# Reshaping a nanobody against a HEPN domain protein

The target is a HEPN domain-containing protein from Thermanaerothrix, possibly a single domain of it. The site spans helices and neighboring loops.

Target sequence: MAFTPSTRAAIERELAQAEKARQAGNEGRARVCARRAVGLALRAFWDKDDLPQSSSVIPLLERLCEDPTLPETLRHTANHFLIRVTPDFRLPIEADLLAEARWLITELERLQKESTDENQTG

Starting nanobody (VHH): QVQLVESGGGLVQAGGSLRLSCAASGRTKDILITGWFRQAPGKERDIVAAIRLSRGYIYYADSVKGRFTISRDNAKNTVYLQMNSLKPEDTAVYYCNARVNNGPSSRLSQSWGQGTQVTVSS

Backbone model:
Amino acid sequence: MAFTPSTRAAIERELAQAEKARQAGNEGRARVCARRAVGLALRAFWDKDDLPQSSSVIPLLERLCEDPTLPETLRHTANHFLIRVTPDFRLPIEADLLAEARWLITELERLQKESTDENQTG
Amino acid sequence: QVQLVESGGGLVQAGGSLRLSCAASGRTKDILITGWFRQAPGKERDIVAAIRLSRGYIYYADSVKGRFTISRDNAKNTVYLQMNSLKPEDTAVYYCNARVNNGPSSRLSQSWGQGTQVTVSS
Repeated sequence: MAFTPSTRAAIERELAQAEKARQAGNEGRARVCARRAVGLALRAFWDKDDLPQSSSVIPLLERLCEDPTLPETLRHTANHFLIRVTPDFRLPIEADLLAEARWLITELERLQKESTDENQTG
Repeated sequence: QVQLVESGGGLVQAGGSLRLSCAASGRTKDILITGWFRQAPGKERDIVAAIRLSRGYIYYADSVKGRFTISRDNAKNTVYLQMNSLKPEDTAVYYCNARVNNGPSSRLSQSWGQGTQVTVSS
């Protein structure tokens, strides 16, 4: 099942804010907006009963990284969103979190759609 | 708490088949992912297959794709591993694992079975 139109609109709004922040030279804000976009996608990806109680994106990312049924590349990319910035507010790795957010969100929607289309018998 | 009991292991000739069962009891409604791991003497415990129960996502390690099939019976709270075309390299103790949604923690708790020996002779 694809994301709902309202979910997709909220995701695109956060991604647009991330782009705007980047164009203004504010990479910290761009990363925050990118993480928010990923969080919206993850909440749409998991069933409601599977969601942690917290409103934070961190538990959602941790569950994604710990789920052995998901592709390794997806889990590796999600881990980049868990890496803490250094005390000088820089990522300790070379990662474009905005580009990775777009890829991750696309992959999550693809996986959800394929699962819904193929898995209808009990 | 969730308890897991494996069964179905044994000795089989190469090319043969076995079916492992993992019966869950306790708070089974909180199980999100069930999987099979194996450990040969002197080696690390490696994932074999896993199934995410709510959406039916399935993972297989490359070494078992096309030969092993993971499946579930929700009425019996049981997950199966059908192992066909067995090779001596498949010799190991096979463990069932459940990842359980268990409160406000960001991490899933894990439950492990006691293991069942599979021995494949040439």

The target's loops present Asp47, Asp50, Asp67, Pro68 and Thr69, while its helices supply Phe45, Glu62, Arg63 and Glu66. Numbering is sequential along each chain, without an antibody scheme.

All structures and binding changes here are a computer model's predictions, not measurements. Each mutant is made from, and compared with, the best binder so far, called the template.

## Tyr59Gly

In CDR2, the binder's Tyr59 rests against target Pro68 and Thr69. What happens without its side chain?

The calculation favors this mutant, which becomes the template. Gly59 only grazes target Thr69, so the contacts do not explain the gain.

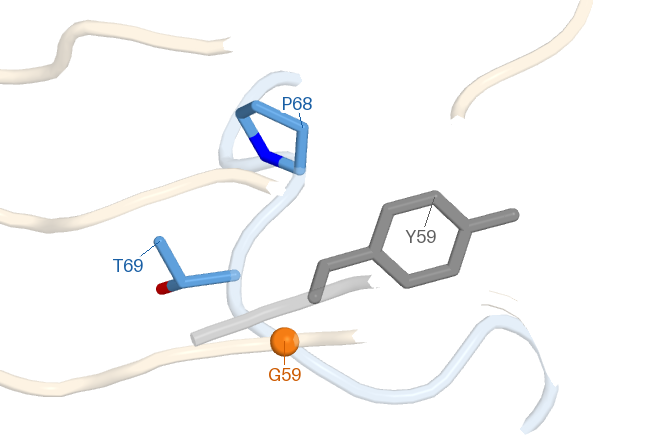
Tyr59Gly, with the old side chain gray, the new residue orange, and target Pro68 and Thr69 blue. Dashes in these pictures mark polar contacts in a single prediction; only those that persist from model to model count as bonds in the text.

## Tyr57Arg and Leu108Tyr

Binder Tyr57 in CDR2 touches target Phe45, Gln112 and Ser115, while Leu108 in CDR3 meets target Arg63. How do arginine and tyrosine compare?

The pair is superior by the score and is kept. Arg57 lies against target Phe45, Thr69 and Leu70. Tyr108 contacts target Arg63 and Glu66, hydrogen-bonding to the latter through its own backbone. Either change could be improving the fit.

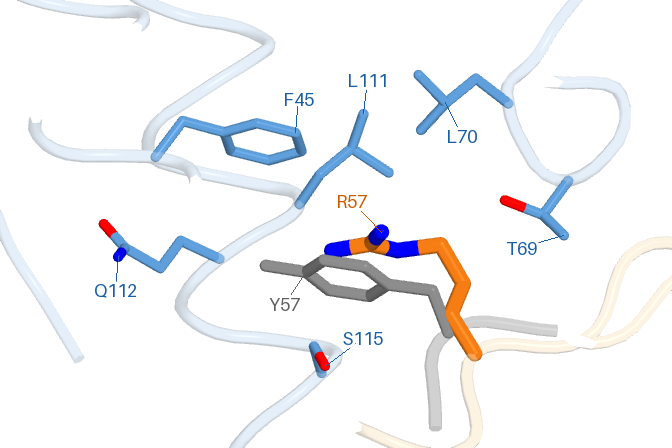
Tyr57Arg among target Phe45, Thr69, Leu70, Gln112 and Ser115.

## Leu32Val and Arg55Thr

Leu32 in CDR1 skims target Asp50 and Arg63. Arg55 in CDR2 forms a salt bridge with target Asp47 and hydrogen bonds with Phe45 and Asn119. What do smaller residues do here?

They are favored by the calculation and join the template. Val32 brushes target Asp50, and Thr55 makes no lasting contact. Binder Arg52 now pairs with target Asp47, and binder Asn101 bonds to target Asp50, which may compensate for the lost bridge.

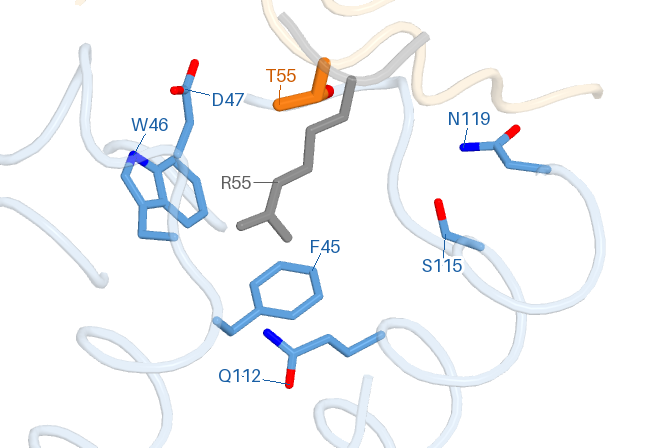
Arg55Thr near target Phe45, Asp47 and Asn119.

## Arg52Gly and Arg99Phe

Arg52 in CDR2 forms salt bridges with target Asp47, Asp50 and Asp67. Arg99 in CDR3 touches target Pro68 and bonds to the backbone of Glu66. What if both arginines go?

The mutant is far inferior by the score, so the template stands. The model cannot place this binder reliably. Lost attraction to an acidic surface is a plausible cause, though the changes are not separated.

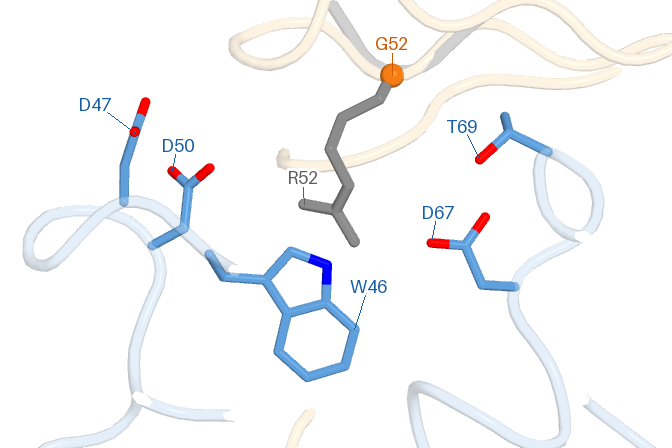
Arg52Gly with target Asp47, Asp50 and Asp67.

## Thr34Met and Pro104Tyr

Thr34 in CDR1 has no stable target contact, and Pro104 in CDR3 leans on target Gln53. Does extra bulk at these positions matter?

The calculation favors the mutant, and both changes carry forward. Neither new residue holds a target contact, although binder Val32 settles against target Asp50 and binder Ser106 against target Pro59. Any benefit may be indirect, through loop shape.

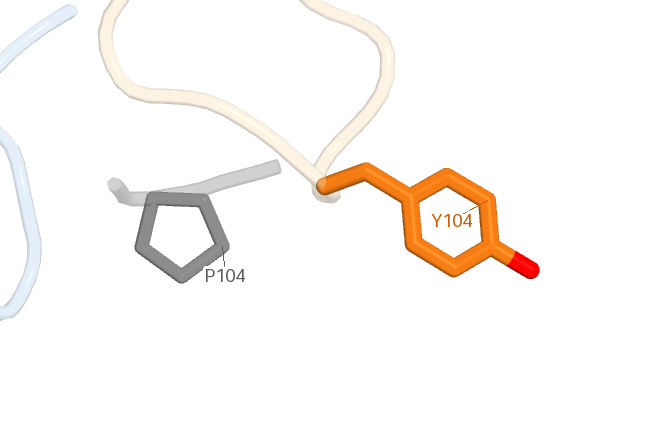
Pro104Tyr, with the old binder laid onto the new pose and no target residue close enough to draw.

## Arg57Phe and Tyr108Leu

Binder Arg57 now touches target Phe45 and Leu70, pairs with Asp67 and bonds to Thr69. Binder Tyr108 lies against target Arg63 and hydrogen-bonds to Asp50 and Glu66. How do nonpolar replacements fare?

They are inferior by the score and are dropped. Phe57 spreads over target Phe45, Thr69, Leu70, Leu111 and Ser115, while Leu108 retains only target Arg63. The added packing apparently cannot repay the lost polar bonds.

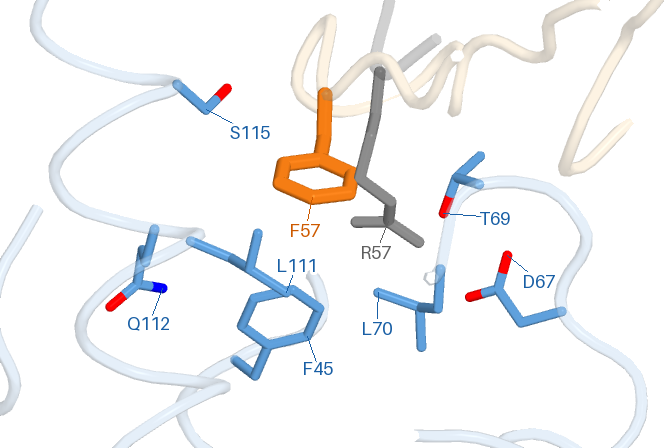
Arg57Phe among target Phe45, Asp67, Thr69, Leu70 and Leu111.

## Ser54Arg and Ile58Pro

In CDR2, Ser54 hydrogen-bonds to target Asp47, and Ile58 just reaches target Thr69. What follows from adding a positive charge and a proline?

The calculation strongly disfavors the pair, leaving the template unchanged. Arg54 forms salt bridges with target Asp47 and Asp49, but binder Arg52 loses Asp47. The arginines may compete, or proline may strain the backbone.

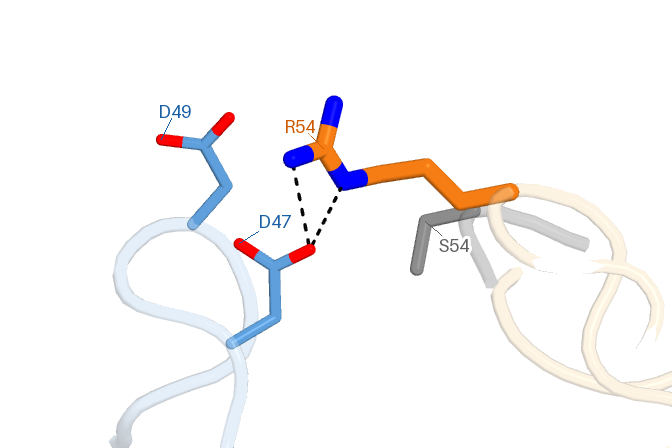
Ser54Arg beside target Asp47 and Asp49.

## Arg52Ala and Ser106Thr

Binder Arg52 touches target Trp46 as well as the aspartates. Ser106 in CDR3 meets target Pro59 and bonds to Glu62 and Arg63. What if the first shrinks and the second branches?

By the score this mutant is much inferior, and it is set aside. The binder shifts, with Ala52 against target Thr69. Thr106 adds contact with target Ser55 and Leu60 but loses the Glu62 bond. Missing polar interactions at either position could be responsible.

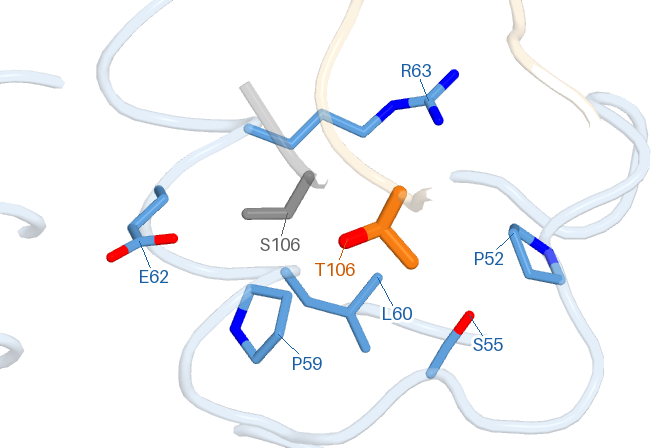
Ser106Thr near target Ser55, Pro59, Leu60, Glu62 and Arg63.

## Arg52Thr

Suppose only binder Arg52 changes, the partner of target Asp47, Asp50 and Asp67. How does a small polar residue serve?

Threonine is heavily disfavored by the calculation and is not kept. It hydrogen-bonds to target Thr69, but the salt bridges vanish. It presumably lacks the charge and reach that these aspartates call for.

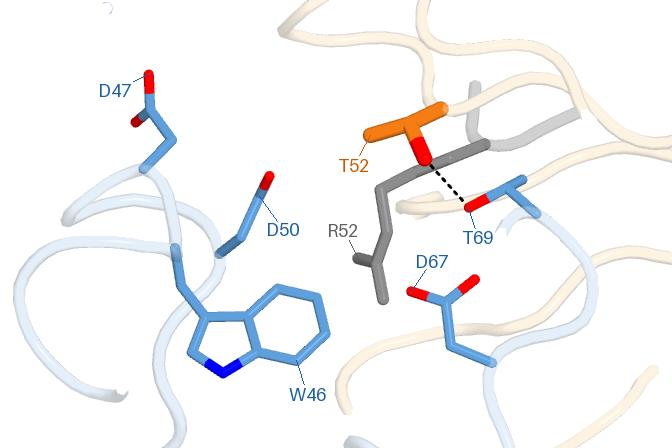
Arg52Thr with target Asp47, Asp50, Asp67 and Thr69.

## Tyr108Glu

Binder Tyr108 lies against both the target's positive Arg63 and its negative Asp50. What does an acid do there?

The mutant proves far inferior by the score, so tyrosine stays. Glu108 makes a salt bridge with target Arg63 but gives up the bonds to Asp50 and Glu66. Binder Arg52 also loses target Asp47. A negative charge probably suits this largely acidic neighborhood poorly.

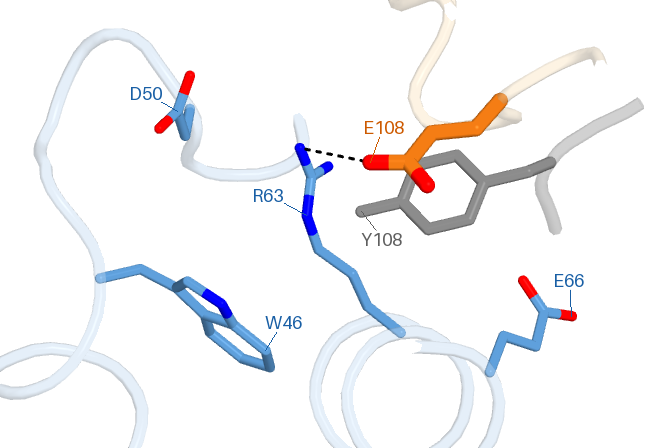
Tyr108Glu among target Trp46, Asp50, Arg63 and Glu66.

## Ile51Leu

Ile51 in CDR2 makes only glancing contact with target Thr69. Does moving its branch point matter?

The score is essentially level, and the template keeps isoleucine. Leu51 grazes the same residue, suggesting that the interface hardly distinguishes these isomers.

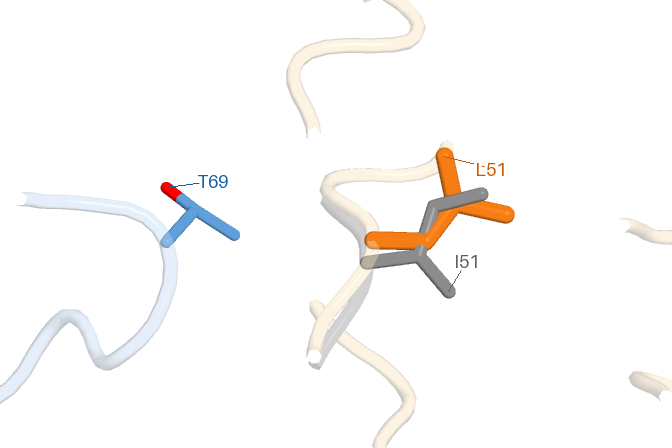
Ile51Leu beside target Thr69.

## Arg52Asn

An amide can donate hydrogen bonds to carboxylates. How does asparagine compare with binder Arg52 among the target's aspartates?

The calculation disfavors it by a wide margin, and arginine remains. Asn52 bonds to target Asp67 but engages neither Asp47 nor Asp50. A short neutral donor seems unable to replace a charged network.

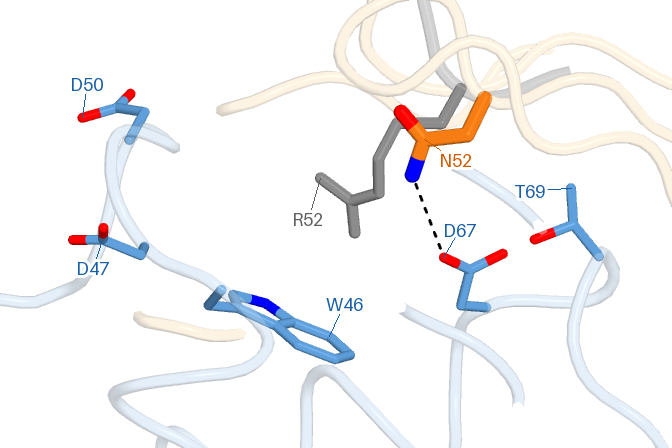
Arg52Asn facing target Asp47, Asp50 and Asp67.

## Arg52Ala

Binder Arg52 spans target Trp46 and the aspartates. What does alanine do when binder Ser106 is left alone?

This mutant is far inferior by the score and is discarded. Ala52 scarcely reaches target Thr69, and the binder moves. Alanine alone thus suffices for a large loss, likely because the salt bridges help position the nanobody.

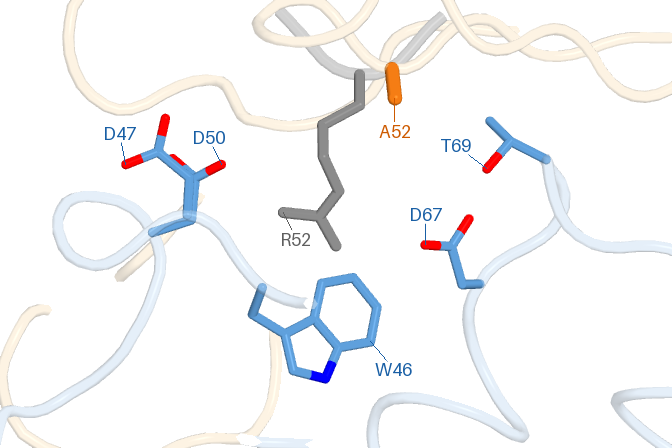
Arg52Ala near target Trp46, Asp47, Asp50, Asp67 and Thr69.

## Gly59Asn and Tyr108Gly

Binder Gly59 lightly touches target Pro68 and Thr69, while binder Tyr108 engages target Asp50, Arg63 and Glu66. What comes of adding one side chain and removing the other?

The trade is strongly disfavored by the calculation, and the template holds. Asn59 bonds to the backbone of target Pro68 and rests on Thr69, but Gly108 has no persistent contact. Losing tyrosine plausibly dominates, though asparagine is not tested alone.

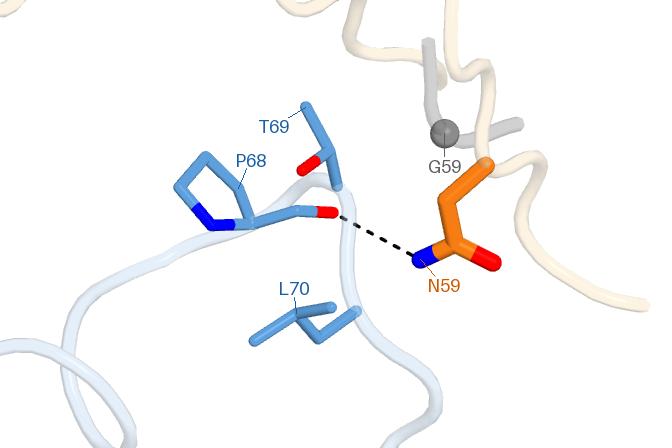
Gly59Asn beside target Pro68, Thr69 and Leu70.

## Arg99Thr and Tyr108Phe

Binder Arg99 sits against target Pro68, and binder Tyr108 hydrogen-bonds to target Asp50 and Glu66. What if the first shortens and the second sheds its hydroxyl?

The result is greatly inferior by the score, and neither change is adopted. Thr99 loses its hold on the target, Phe108 keeps only target Arg63, and binder Arg52 parts from target Asp47. The hydroxyl may matter, but so may Arg99.

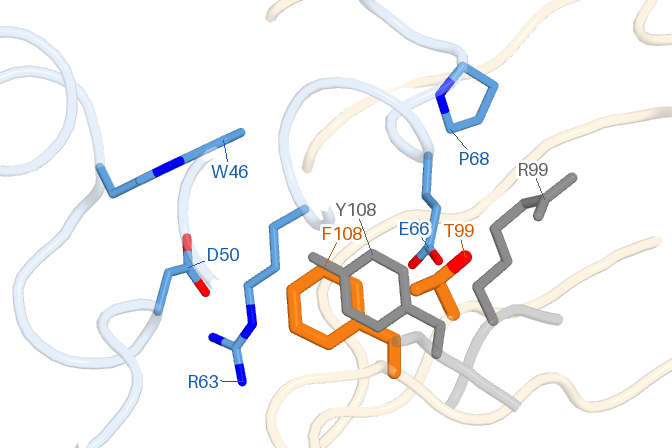
Tyr108Phe and Arg99Thr with target Asp50, Arg63, Glu66 and Pro68.

## What this target wants

The best design carries Leu32Val, Thr34Met, Arg55Thr, Tyr57Arg, Tyr59Gly, Pro104Tyr and Leu108Tyr. It is far superior to the start by the score, and its interface is confidently predicted.

Final sequence: QVQLVESGGGLVQAGGSLRLSCAASGRTKDIVIMGWFRQAPGKERDIVAAIRLSTGRIGYADSVKGRFTISRDNAKNTVYLQMNSLKPEDTAVYYCNARVNNGYSSRYSQSWGQGTQVTVSS

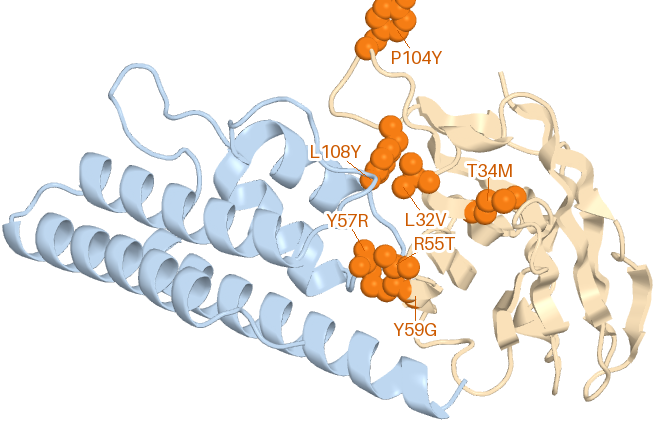
The final complex, with the target pale blue, the binder pale orange and side chains that differ from the start as orange spheres.

Above all, the predictions favor a long, positive side chain at binder position 52, where arginine ties together target Asp47, Asp50 and Asp67. They also favor tyrosine at 108, which combines packing against target Arg63 with a hydrogen bond to Asp50. Arginine at 57, reaching target Phe45 and Asp67, has support only from paired changes.

Around these, binder Ile33, Phe37, Ile47, Ala50 and Arg99 surround target Pro68. Binder Ser106 bonds to target Glu62, and binder Arg107, never varied, pairs with target Glu62 and Glu66. At binder position 59, glycine is preferred to tyrosine.

The predictions argue against short neutral residues at 52, an acid at 108, and replacing the polar side chains at 57 and 108 together with nonpolar ones. They also caution against valuing a new salt bridge in isolation, since predicted binding can fall sharply when the existing network around the aspartates frays.